# Side-chain changes in a minibinder against a SnoaL-like protein

The target is a SnoaL-like protein from Pedobacter, or possibly one domain of it.

Target sequence: MKKTQTLLGAVLILGSLTIPTAHLNAQTQIQTKNAAVTPVSVMDKAVYKHFEVLNISSSERRLSEMGKIYSSDFHIVDTFFEHFTCKDFNNAVNEIHKKFPGQNFTLVEVKTLNNVARATWKLGDALNGENIFLFKDGKITDIIAFVSVNK

Starting minibinder: SEEDERNIRDARDAFREYRAAERRLRSASGDDAERIEDRISELRTRLGFLQIELAMAGLEDVFEEVKRNA

Co-folded model of the target and the binder:
Amino acid sequence: MKKTQTLLGAVLILGSLTIPTAHLNAQTQIQTKNAAVTPVSVMDKAVYKHFEVLNISSSERRLSEMGKIYSSDFHIVDTFFEHFTCKDFNNAVNEIHKKFPGQNFTLVEVKTLNNVARATWKLGDALNGENIFLFKDGKITDIIAFVSVNK
Amino acid sequence: SEEDERNIRDARDAFREYRAAERRLRSASGDDAERIEDRISELRTRLGFLQIELAMAGLEDVFEEVKRNA
């Protein structure tokens, strides 16, 4: 029993050395990456803050607040828009406020996993969506959103 | 449906302009490239709102067709 497990372990190690030297390095790289996991409470706060920021009516104040929660290399892609800067995203949010006056973004549910948060939300009665937020160093680096128009 | 027809035409025109701007950017440099990039950003926003309008009208498939044919 113990010798069989040792022999099986040795076979796995030998097989690993021929192919999995790169495989073991990849696993080590993944583990090293995951050592910088964003705390759940930090992600929850950032997701709530994201929706509070979108609801700011002042364009200048909204852009200033975006700079506090998004990384310098921030990127967003959603069903309707794609933007590579906070400034360009903020301009799109200006137009959303014009299109849907008096309607607010409402966070419905948030769930977290390591450096990823998934949230569902509504924009009044007009839109609903599902966002994936990617985090690095406590800041949102990427938003991927699937947005639907309410019927 | 007159509004819907206008939105479809506007989407077609905006996609055409967007594709043309992408082509111009590939051969542009300096200040000209920066101006073209700004125009592309404006066109992305315009196309996003046209997509919303057509989706609200039940015509998102028409928007996707216009996008594919541009």
């Amino acid at each position: 029993m113990k010798k069989t497990q040792t022999l099986l372990g040795a076979v796995l190690i030998l097989g690993s050395l021929t192919i999995p030297t790169a495989h073991l390095n990849a696993q080590t790289q993944i583990q090293t990456k995951n050592a910088a996991v964003t705390p759940v409470s930090v992600m929850d706060k950032a997701v709530y803050k994201h929706f509070e920021v979108l609801n700011i009516s002042s364009s200048e104040r909204r852009l200033s607040e975006m700079g506090k929660i998004y990384s310098s290399d921030f990127h967003i892609v959603d069903t309707f828009f794609e933007h590579f800067t906070c400034k360009d995203f903020n301009n799109a949010v200006n137009e959303i406020h014009k299109k849907f006056p008096g309607q607010n973004f409402t966070l419905v549910e948030v769930k977290t996993l390591n450096n990823v948060a998934r949230a569902t939300w509504k924009l009044g009665d007009a839109l609903n969506g599902e966002n994936i937020f990617l985090f690095k160093d406590g800041k949102i680096t990427d938003i991927i959103a699937f947005v639907s128009v309410n019927k | 449906s007159e509004e819907d027809e206008r939105n479809i035409r506007d989407a077609r025109d905006a996609f055409r302009e967007y594709r043309a701007a992408e082509r111009r950017l590939r051969s542009a440099s300096g200040d000209d490239a920066e101006r073209i990039e700004d125009r592309i950003s404006e066109l992305r926003t315009r196309l996003g709102f046209l997509q919303i309008e057509l989706a609200m009208a039940g015509l998102e498939d028409v928007f996707e067709e216009v996008k594919r044919n541009a």

Every structure and outcome described here is computed, and none comes from a binding measurement.

## 1. Positions 53 and 56

With p.Glu53Asp and p.Met56Phe, the minibinder is expected to be a far stronger binder. The starting design has no reliable placement on the target, whereas this variant docks. In the binder's second helix, Asp53 forms a salt bridge with target Lys99, and Phe56 rests against target Phe100, Ala126 and Val149. A charge pair beside a covered hydrophobic patch plausibly anchors the helix, though the two contributions cannot be separated. This becomes the working design.

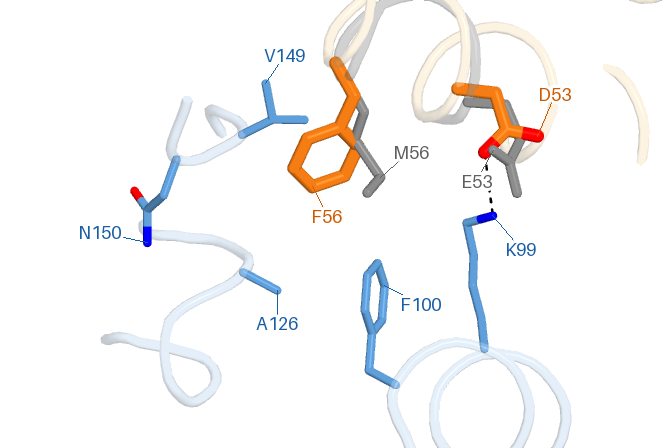
The changes p.Glu53Asp and p.Met56Phe, with old side chains in gray, new ones in orange, and target Lys99, Phe100, Ala126 and Val149 in blue. Dashes in these pictures mark polar contacts in a single prediction; a bond that most other predictions lack is treated as absent in the text.

## 2. Positions 49 and 60

Adding p.Phe49Met and p.Glu60Asp is predicted to improve binding greatly. Met49 meets the same target residues as the ring it replaces: Phe81, Glu95, Ile96 and Lys99. Position 60, in the third helix, stays peripheral, now grazing target Lys151 instead of Thr79 and Phe80.

Elsewhere, binder Ser41 gains contact with target Asp88, while binder Thr45 hydrogen-bonds to target His83 and leans on Glu95. Flexible methionine may let the helix settle more closely, although Asp60 could also contribute. Both changes are kept.

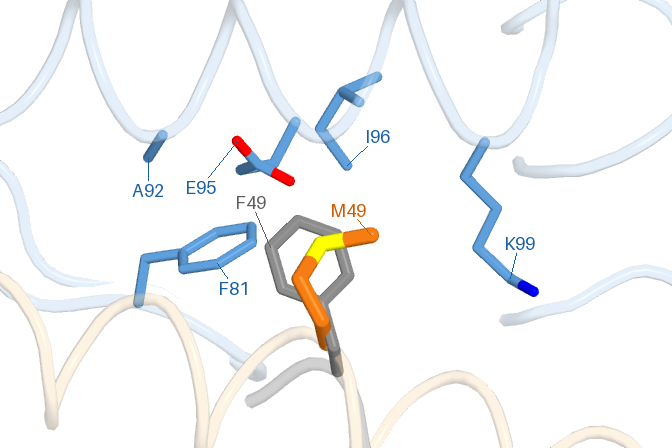
The p.Phe49Met change among target Phe81, Ala92, Glu95, Ile96 and Lys99.

## 3. Positions 55 and 60

The pair p.Ala55Asp and p.Asp60Asn is predicted to be highly deleterious. Binder Ala55 sits against target Val149 in the working design, and Asp60 brushes target Lys151, but the variant has no dependable docking position. A carboxylate beside valine would lose water without gaining a partner, and neutralizing Asp60 may remove a weak attraction to the lysine. Neither change is retained.

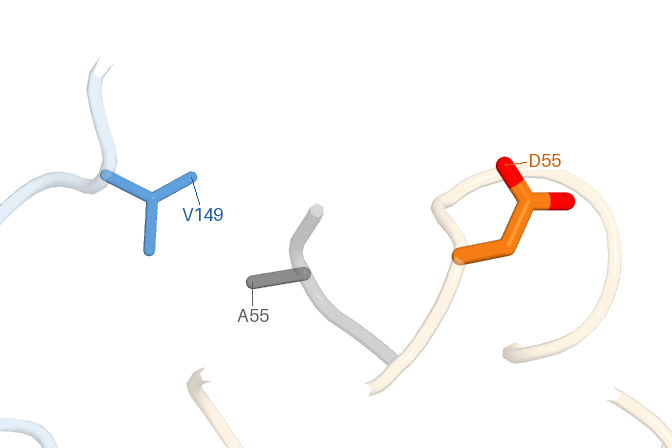
The p.Ala55Asp change beside target Val149, with the variant laid onto the earlier design's pose.

## 4. Positions 52 and 56

After p.Ile52Val and p.Phe56Leu, the modelled interaction gets much weaker. Binder Ile52 touches target Phe80, Phe81 and Lys99, while the shorter valine trades Phe81 for Phe100. Binder Leu56 keeps target Val149 but loses Phe100 and Ala126. Both replacements are hydrophobic, which suggests that reach and shape matter here too. The working design stands.

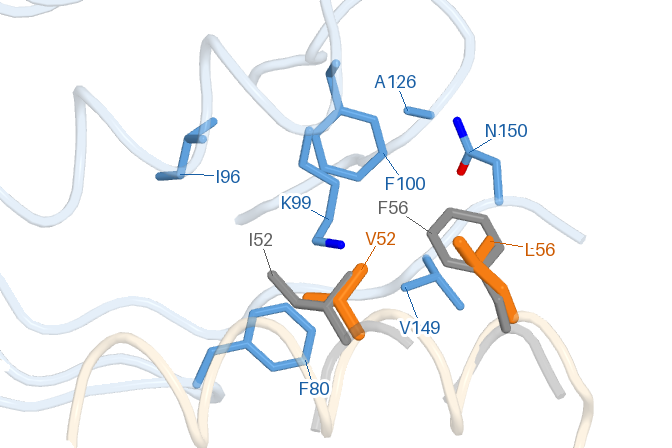
The changes p.Ile52Val and p.Phe56Leu near target Phe80, Lys99, Phe100, Ala126 and Val149.

## 5. Positions 51 and 52

A variant carrying p.Gln51Trp and p.Ile52Gln is expected to be a much weaker binder. Binder Gln51 hydrogen-bonds to the backbone of target Thr79 and lies against Phe80. Tryptophan gives up both interactions, resting instead on Thr79, Val147 and Val149. Polar Gln52 leaves target Phe80 and Phe81, touching Lys99 and Phe100.

Binder Thr45 also loses its bond to target His83. Binder Arg44 gains a hydrogen bond to the target's Glu82 backbone, and binder Phe63 reaches Phe80, but these apparently do not compensate. The variant is dropped.

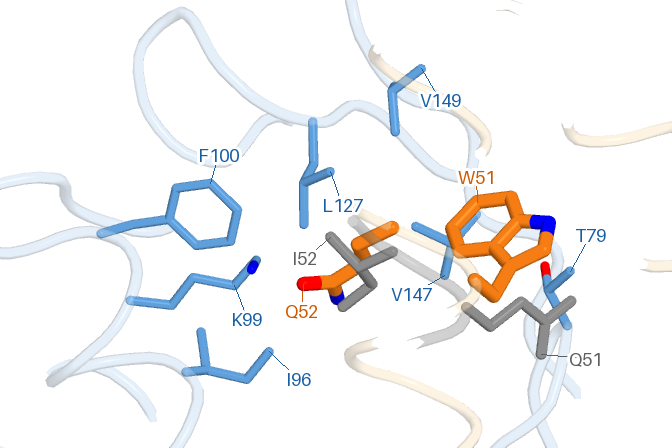
The changes p.Gln51Trp and p.Ile52Gln with target Thr79, Lys99, Phe100, Val147 and Val149.

## 6. Positions 56 and 58

Combining p.Phe56Met with p.Gly58Trp is predicted to impair binding severely. The variant cannot be placed with confidence. It gives up the ring that covers target Phe100, Ala126 and Val149, and puts a bulky residue in a binder loop that only skims target Lys151. Glycine allows backbone angles that tryptophan disfavors, so the loop may be at fault, and methionine's share is unresolved. The working design is unchanged.

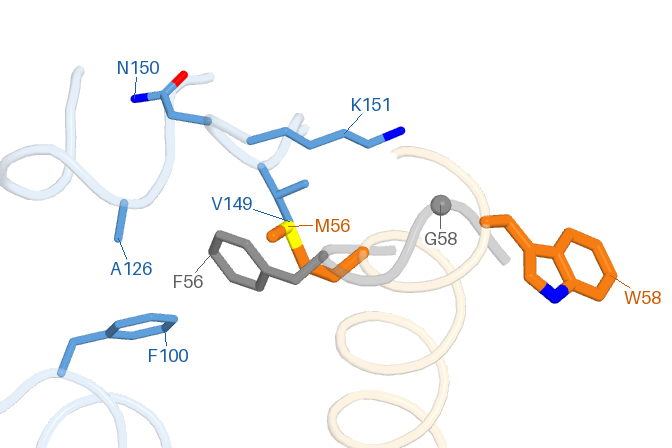
The changes p.Phe56Met and p.Gly58Trp, laid onto the earlier pose near target Phe100, Ala126, Val149 and Lys151.

## 7. Positions 44 and 52

Together, p.Arg44Met and p.Ile52Lys are predicted to be very harmful. No convincing complex forms in the model. Binder Arg44 has only glancing contact with the target stretch from Phe80 to Phe84, whereas Ile52 is packed against target Phe80, Phe81 and Lys99. A positive charge beside those rings and another lysine seems the likelier problem, though losing the arginine may matter as well. Both changes are discarded.

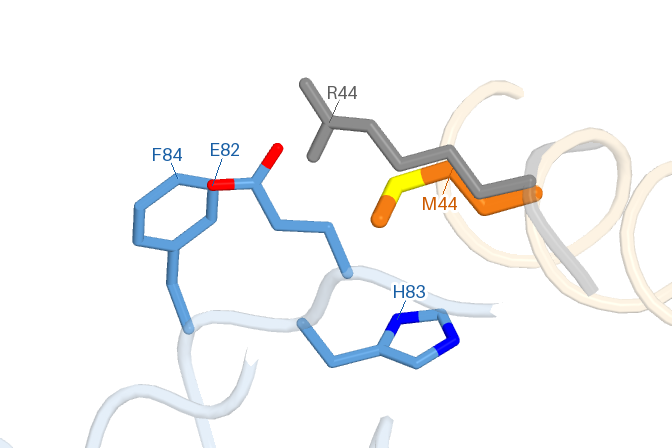
The p.Arg44Met change, laid onto the earlier pose beside target Glu82, His83 and Phe84.

## 8. Positions 55 and 56

The modelled interaction gets far weaker with p.Ala55Gly and p.Phe56Ala. Both binder positions now merely graze target Val149, and position 56 loses Phe100 and Ala126 while brushing Lys151. Farther along the helix, Thr45 loses its hydrogen bond to target His83, and Ile52 comes away from target Phe81. Trimming these side chains probably leaves the hydrophobic patch uncovered and loosens the whole helix. Ala55 and Phe56 stay.

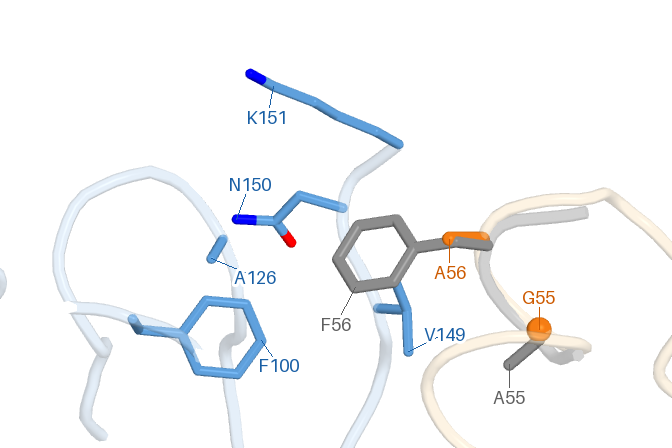
The changes p.Ala55Gly and p.Phe56Ala facing target Phe100, Ala126, Val149 and Lys151.

## 9. Positions 58 and 60

Introducing p.Gly58Ala and p.Asp60Glu is predicted to be strongly deleterious. The variant has no trustworthy binding position, yet the original residues make only faint contact with target Lys151, so contacts explain little. Glu60 is compatible with docking in variant 1, which points tentatively to the loss of glycine in the binder's loop. Neither change goes forward.

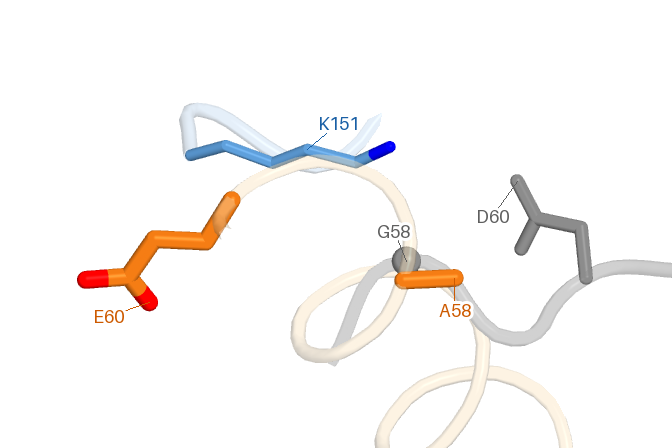
The changes p.Gly58Ala and p.Asp60Glu, laid onto the earlier pose near target Lys151.

## 10. Positions 41 and 49

The changes p.Ser41His and p.Met49Asn are predicted to impair binding sharply. The modelled docking becomes unreliable. In the working design, Ser41 hydrogen-bonds to target Asp88, and Met49 lies among target Phe81, Glu95, Ile96 and Lys99. Short, polar asparagine is probably a poor match for the phenylalanine and isoleucine, and histidine may crowd the space near Asp88. The variant is set aside.

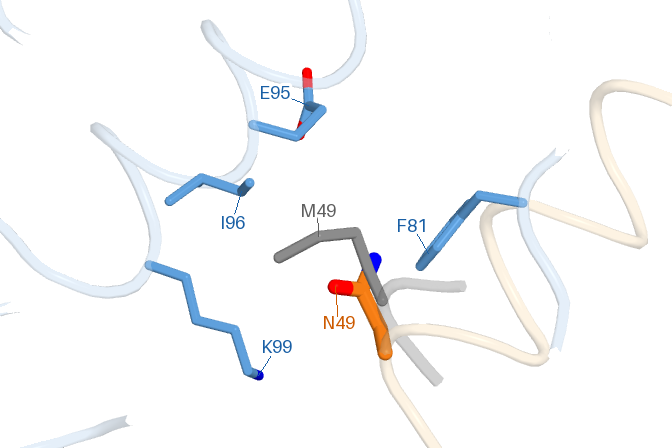
The p.Met49Asn change with target Phe81, Glu95, Ile96 and Lys99.

## 11. Positions 49 and 55

With p.Met49Lys and p.Ala55Asn, the design is expected to be a far weaker binder. It finds no well-defined position on the target. Lysine resembles methionine in length and could in principle pair with target Glu95, but it would bring charge close to Phe81, Ile96 and Lys99. Binder Asn55 would press an amide against target Val149. Either mismatch could account for the result, and the working design keeps Met49 and Ala55.

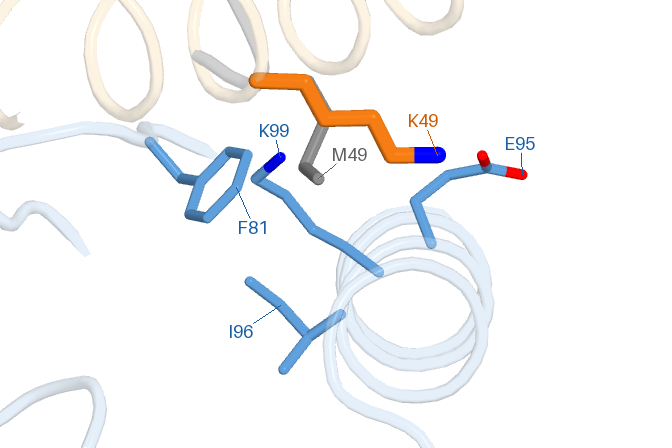
The p.Met49Lys change, laid onto the earlier pose among target Phe81, Glu95, Ile96 and Lys99.

## 12. Positions 49 and 56

Restoring two starting residues, through p.Met49Phe and p.Phe56Met, is predicted to be very harmful. Binder Phe49 retains methionine's target neighbors, while Met56 holds Val149 but loses Phe100 and Ala126. Binder Ser41 no longer packs against target Asp88, and Thr45 loses its hold on target His83 and Glu95. These are the contacts that arrive with Met49 in variant 2, suggesting that a rigid ring at 49 lifts this part of the helix. The reversions are not adopted.

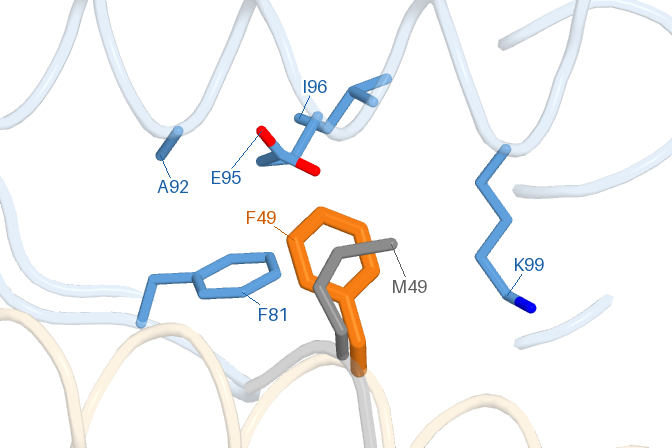
The p.Met49Phe change amid target Phe81, Ala92, Glu95, Ile96 and Lys99.

## 13. Positions 41 and 64

The pair p.Ser41Gly and p.Glu64Arg is predicted to be beneficial. Binder Gly41 gives up the hydrogen bond to target Asp88 and only skirts that residue and His83, but binder Arg44 now packs against target Phe84. Removing a side chain may permit a closer approach. Position 64, in the third helix, has no persistent target contact before or after, so any contribution from it is presumably indirect. This variant becomes the working design.

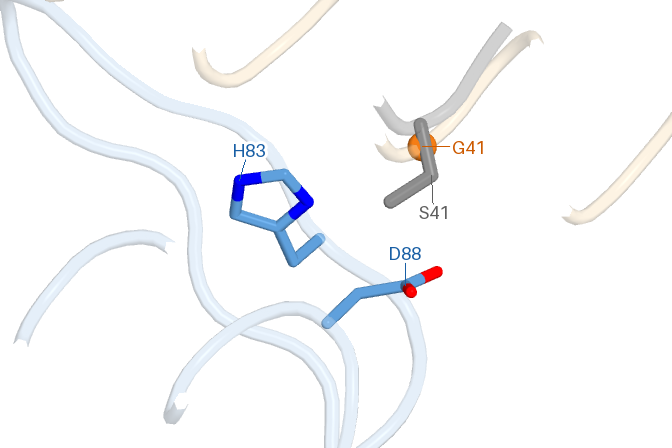
The p.Ser41Gly change beside target His83 and Asp88.

## 14. Positions 57 and 58

Under p.Ala57Gly and p.Gly58Ala, the modelled interaction gets much weaker. The variant's placement is uncertain, although binder Ala57 has no lasting target contact to lose and Gly58 only brushes target Lys151. Moving the glycine may disturb the turn out of the second helix. That would fit variants 6 and 9, which also replace Gly58, though never alone. The working design stays as it is.

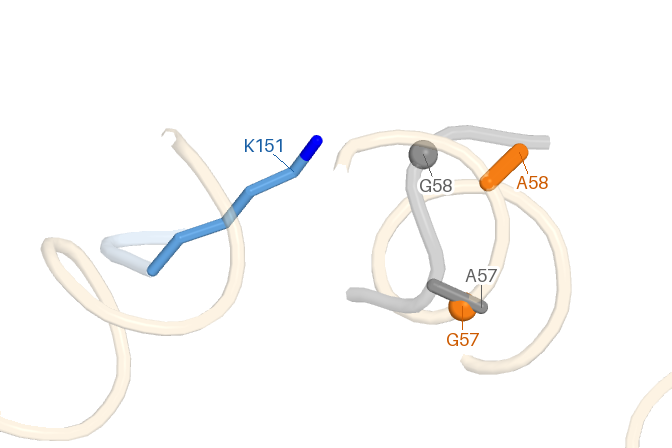
The changes p.Ala57Gly and p.Gly58Ala, laid onto the earlier pose near target Lys151.

## 15. Positions 41 and 48

Making p.Gly41Lys and p.Gly48Val is predicted to impair binding greatly. The model yields no credible docking. Both glycines lie on the binder's contact helix, with Gly41 just touching target His83 and Asp88, and Gly48 just touching Phe80 and Phe81. Light contact can mean that there is little room: branched valine may collide with the rings, and lysine may be too large despite the nearby acid. Both glycines are kept.

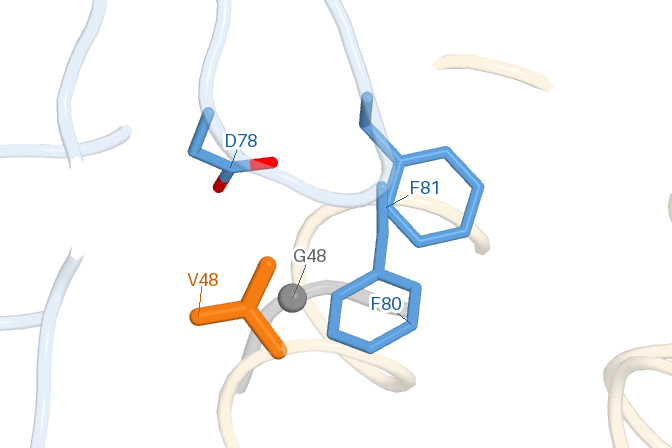
The p.Gly48Val change next to target Asp78, Phe80 and Phe81.

## 16. Positions 38 and 56

The combination of p.Asp38Ser and p.Phe56Met is predicted to be neutral. Binder position 38 loses only a faint contact with target Lys87. Met56 lets go of target Ala126 but holds Val149 and, unlike in variant 12, Phe100, which binder Ile52 now reaches too. Methionine therefore seems tolerable in this setting, suggesting that the partner changes contribute to the losses in variants 6 and 12. With no clear gain, the working design is retained.

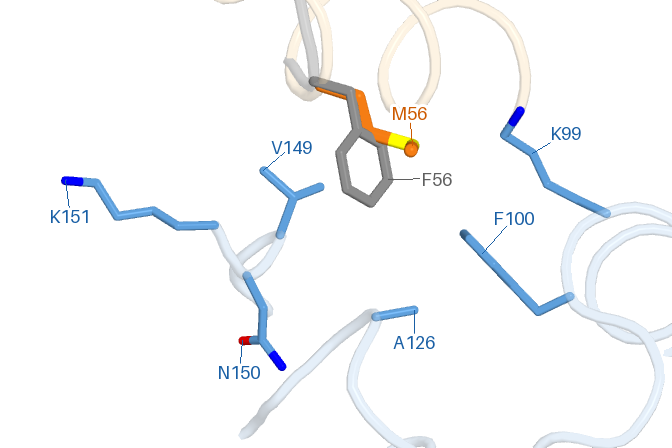
The p.Phe56Met change near target Lys99, Phe100, Ala126 and Val149.

## What the target wants from a binder

The best design is variant 13, carrying p.Ser41Gly, p.Phe49Met, p.Glu53Asp, p.Met56Phe, p.Glu60Asp and p.Glu64Arg. It docks confidently and is expected to be a far stronger binder than the starting design.

Final sequence: SEEDERNIRDARDAFREYRAAERRLRSASGDDAERIEDRIGELRTRLGMLQIDLAFAGLDDVFREVKRNA

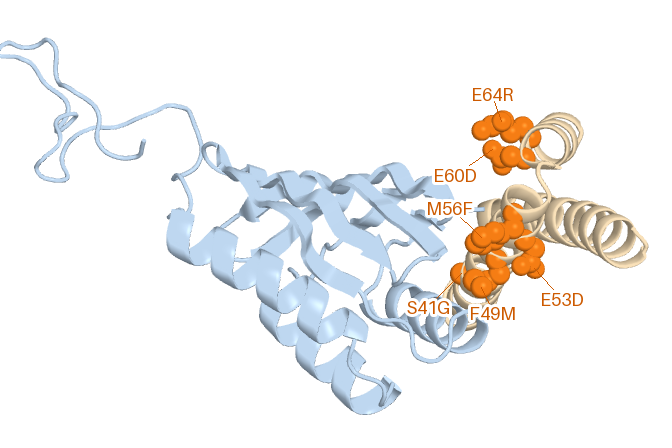
The final complex, with the target in pale blue, the binder in pale orange and the side chains that differ from the start as orange spheres.

The predictions favor one binder helix with a largely hydrophobic contact face, although the paired changes make each position's role an inference. Position 49 suits flexible methionine against target Phe81, Glu95, Ile96 and Lys99. Position 52 suits isoleucine against Phe80, Phe81 and Lys99, and position 55 a small alanine against Phe80 and Val149. Position 56 calls for a hydrophobic side chain that reaches both Phe100 and Val149, either phenylalanine or, in one setting, methionine.

Polar binder residues border this core. Asp53 pairs with target Lys99, Thr45 hydrogen-bonds to His83 while touching Ala92 and Glu95, Arg44 lies on Phe84, and Gln51 rests on Phe80.

The predictions also favor leaving glycine at binder positions 41, 48 and 58. They weigh against bulk at those sites, polar or charged side chains at 49, 52 and 55, a rigid ring at 49, and trimming back the hydrophobic side chains at 52, 55 and 56.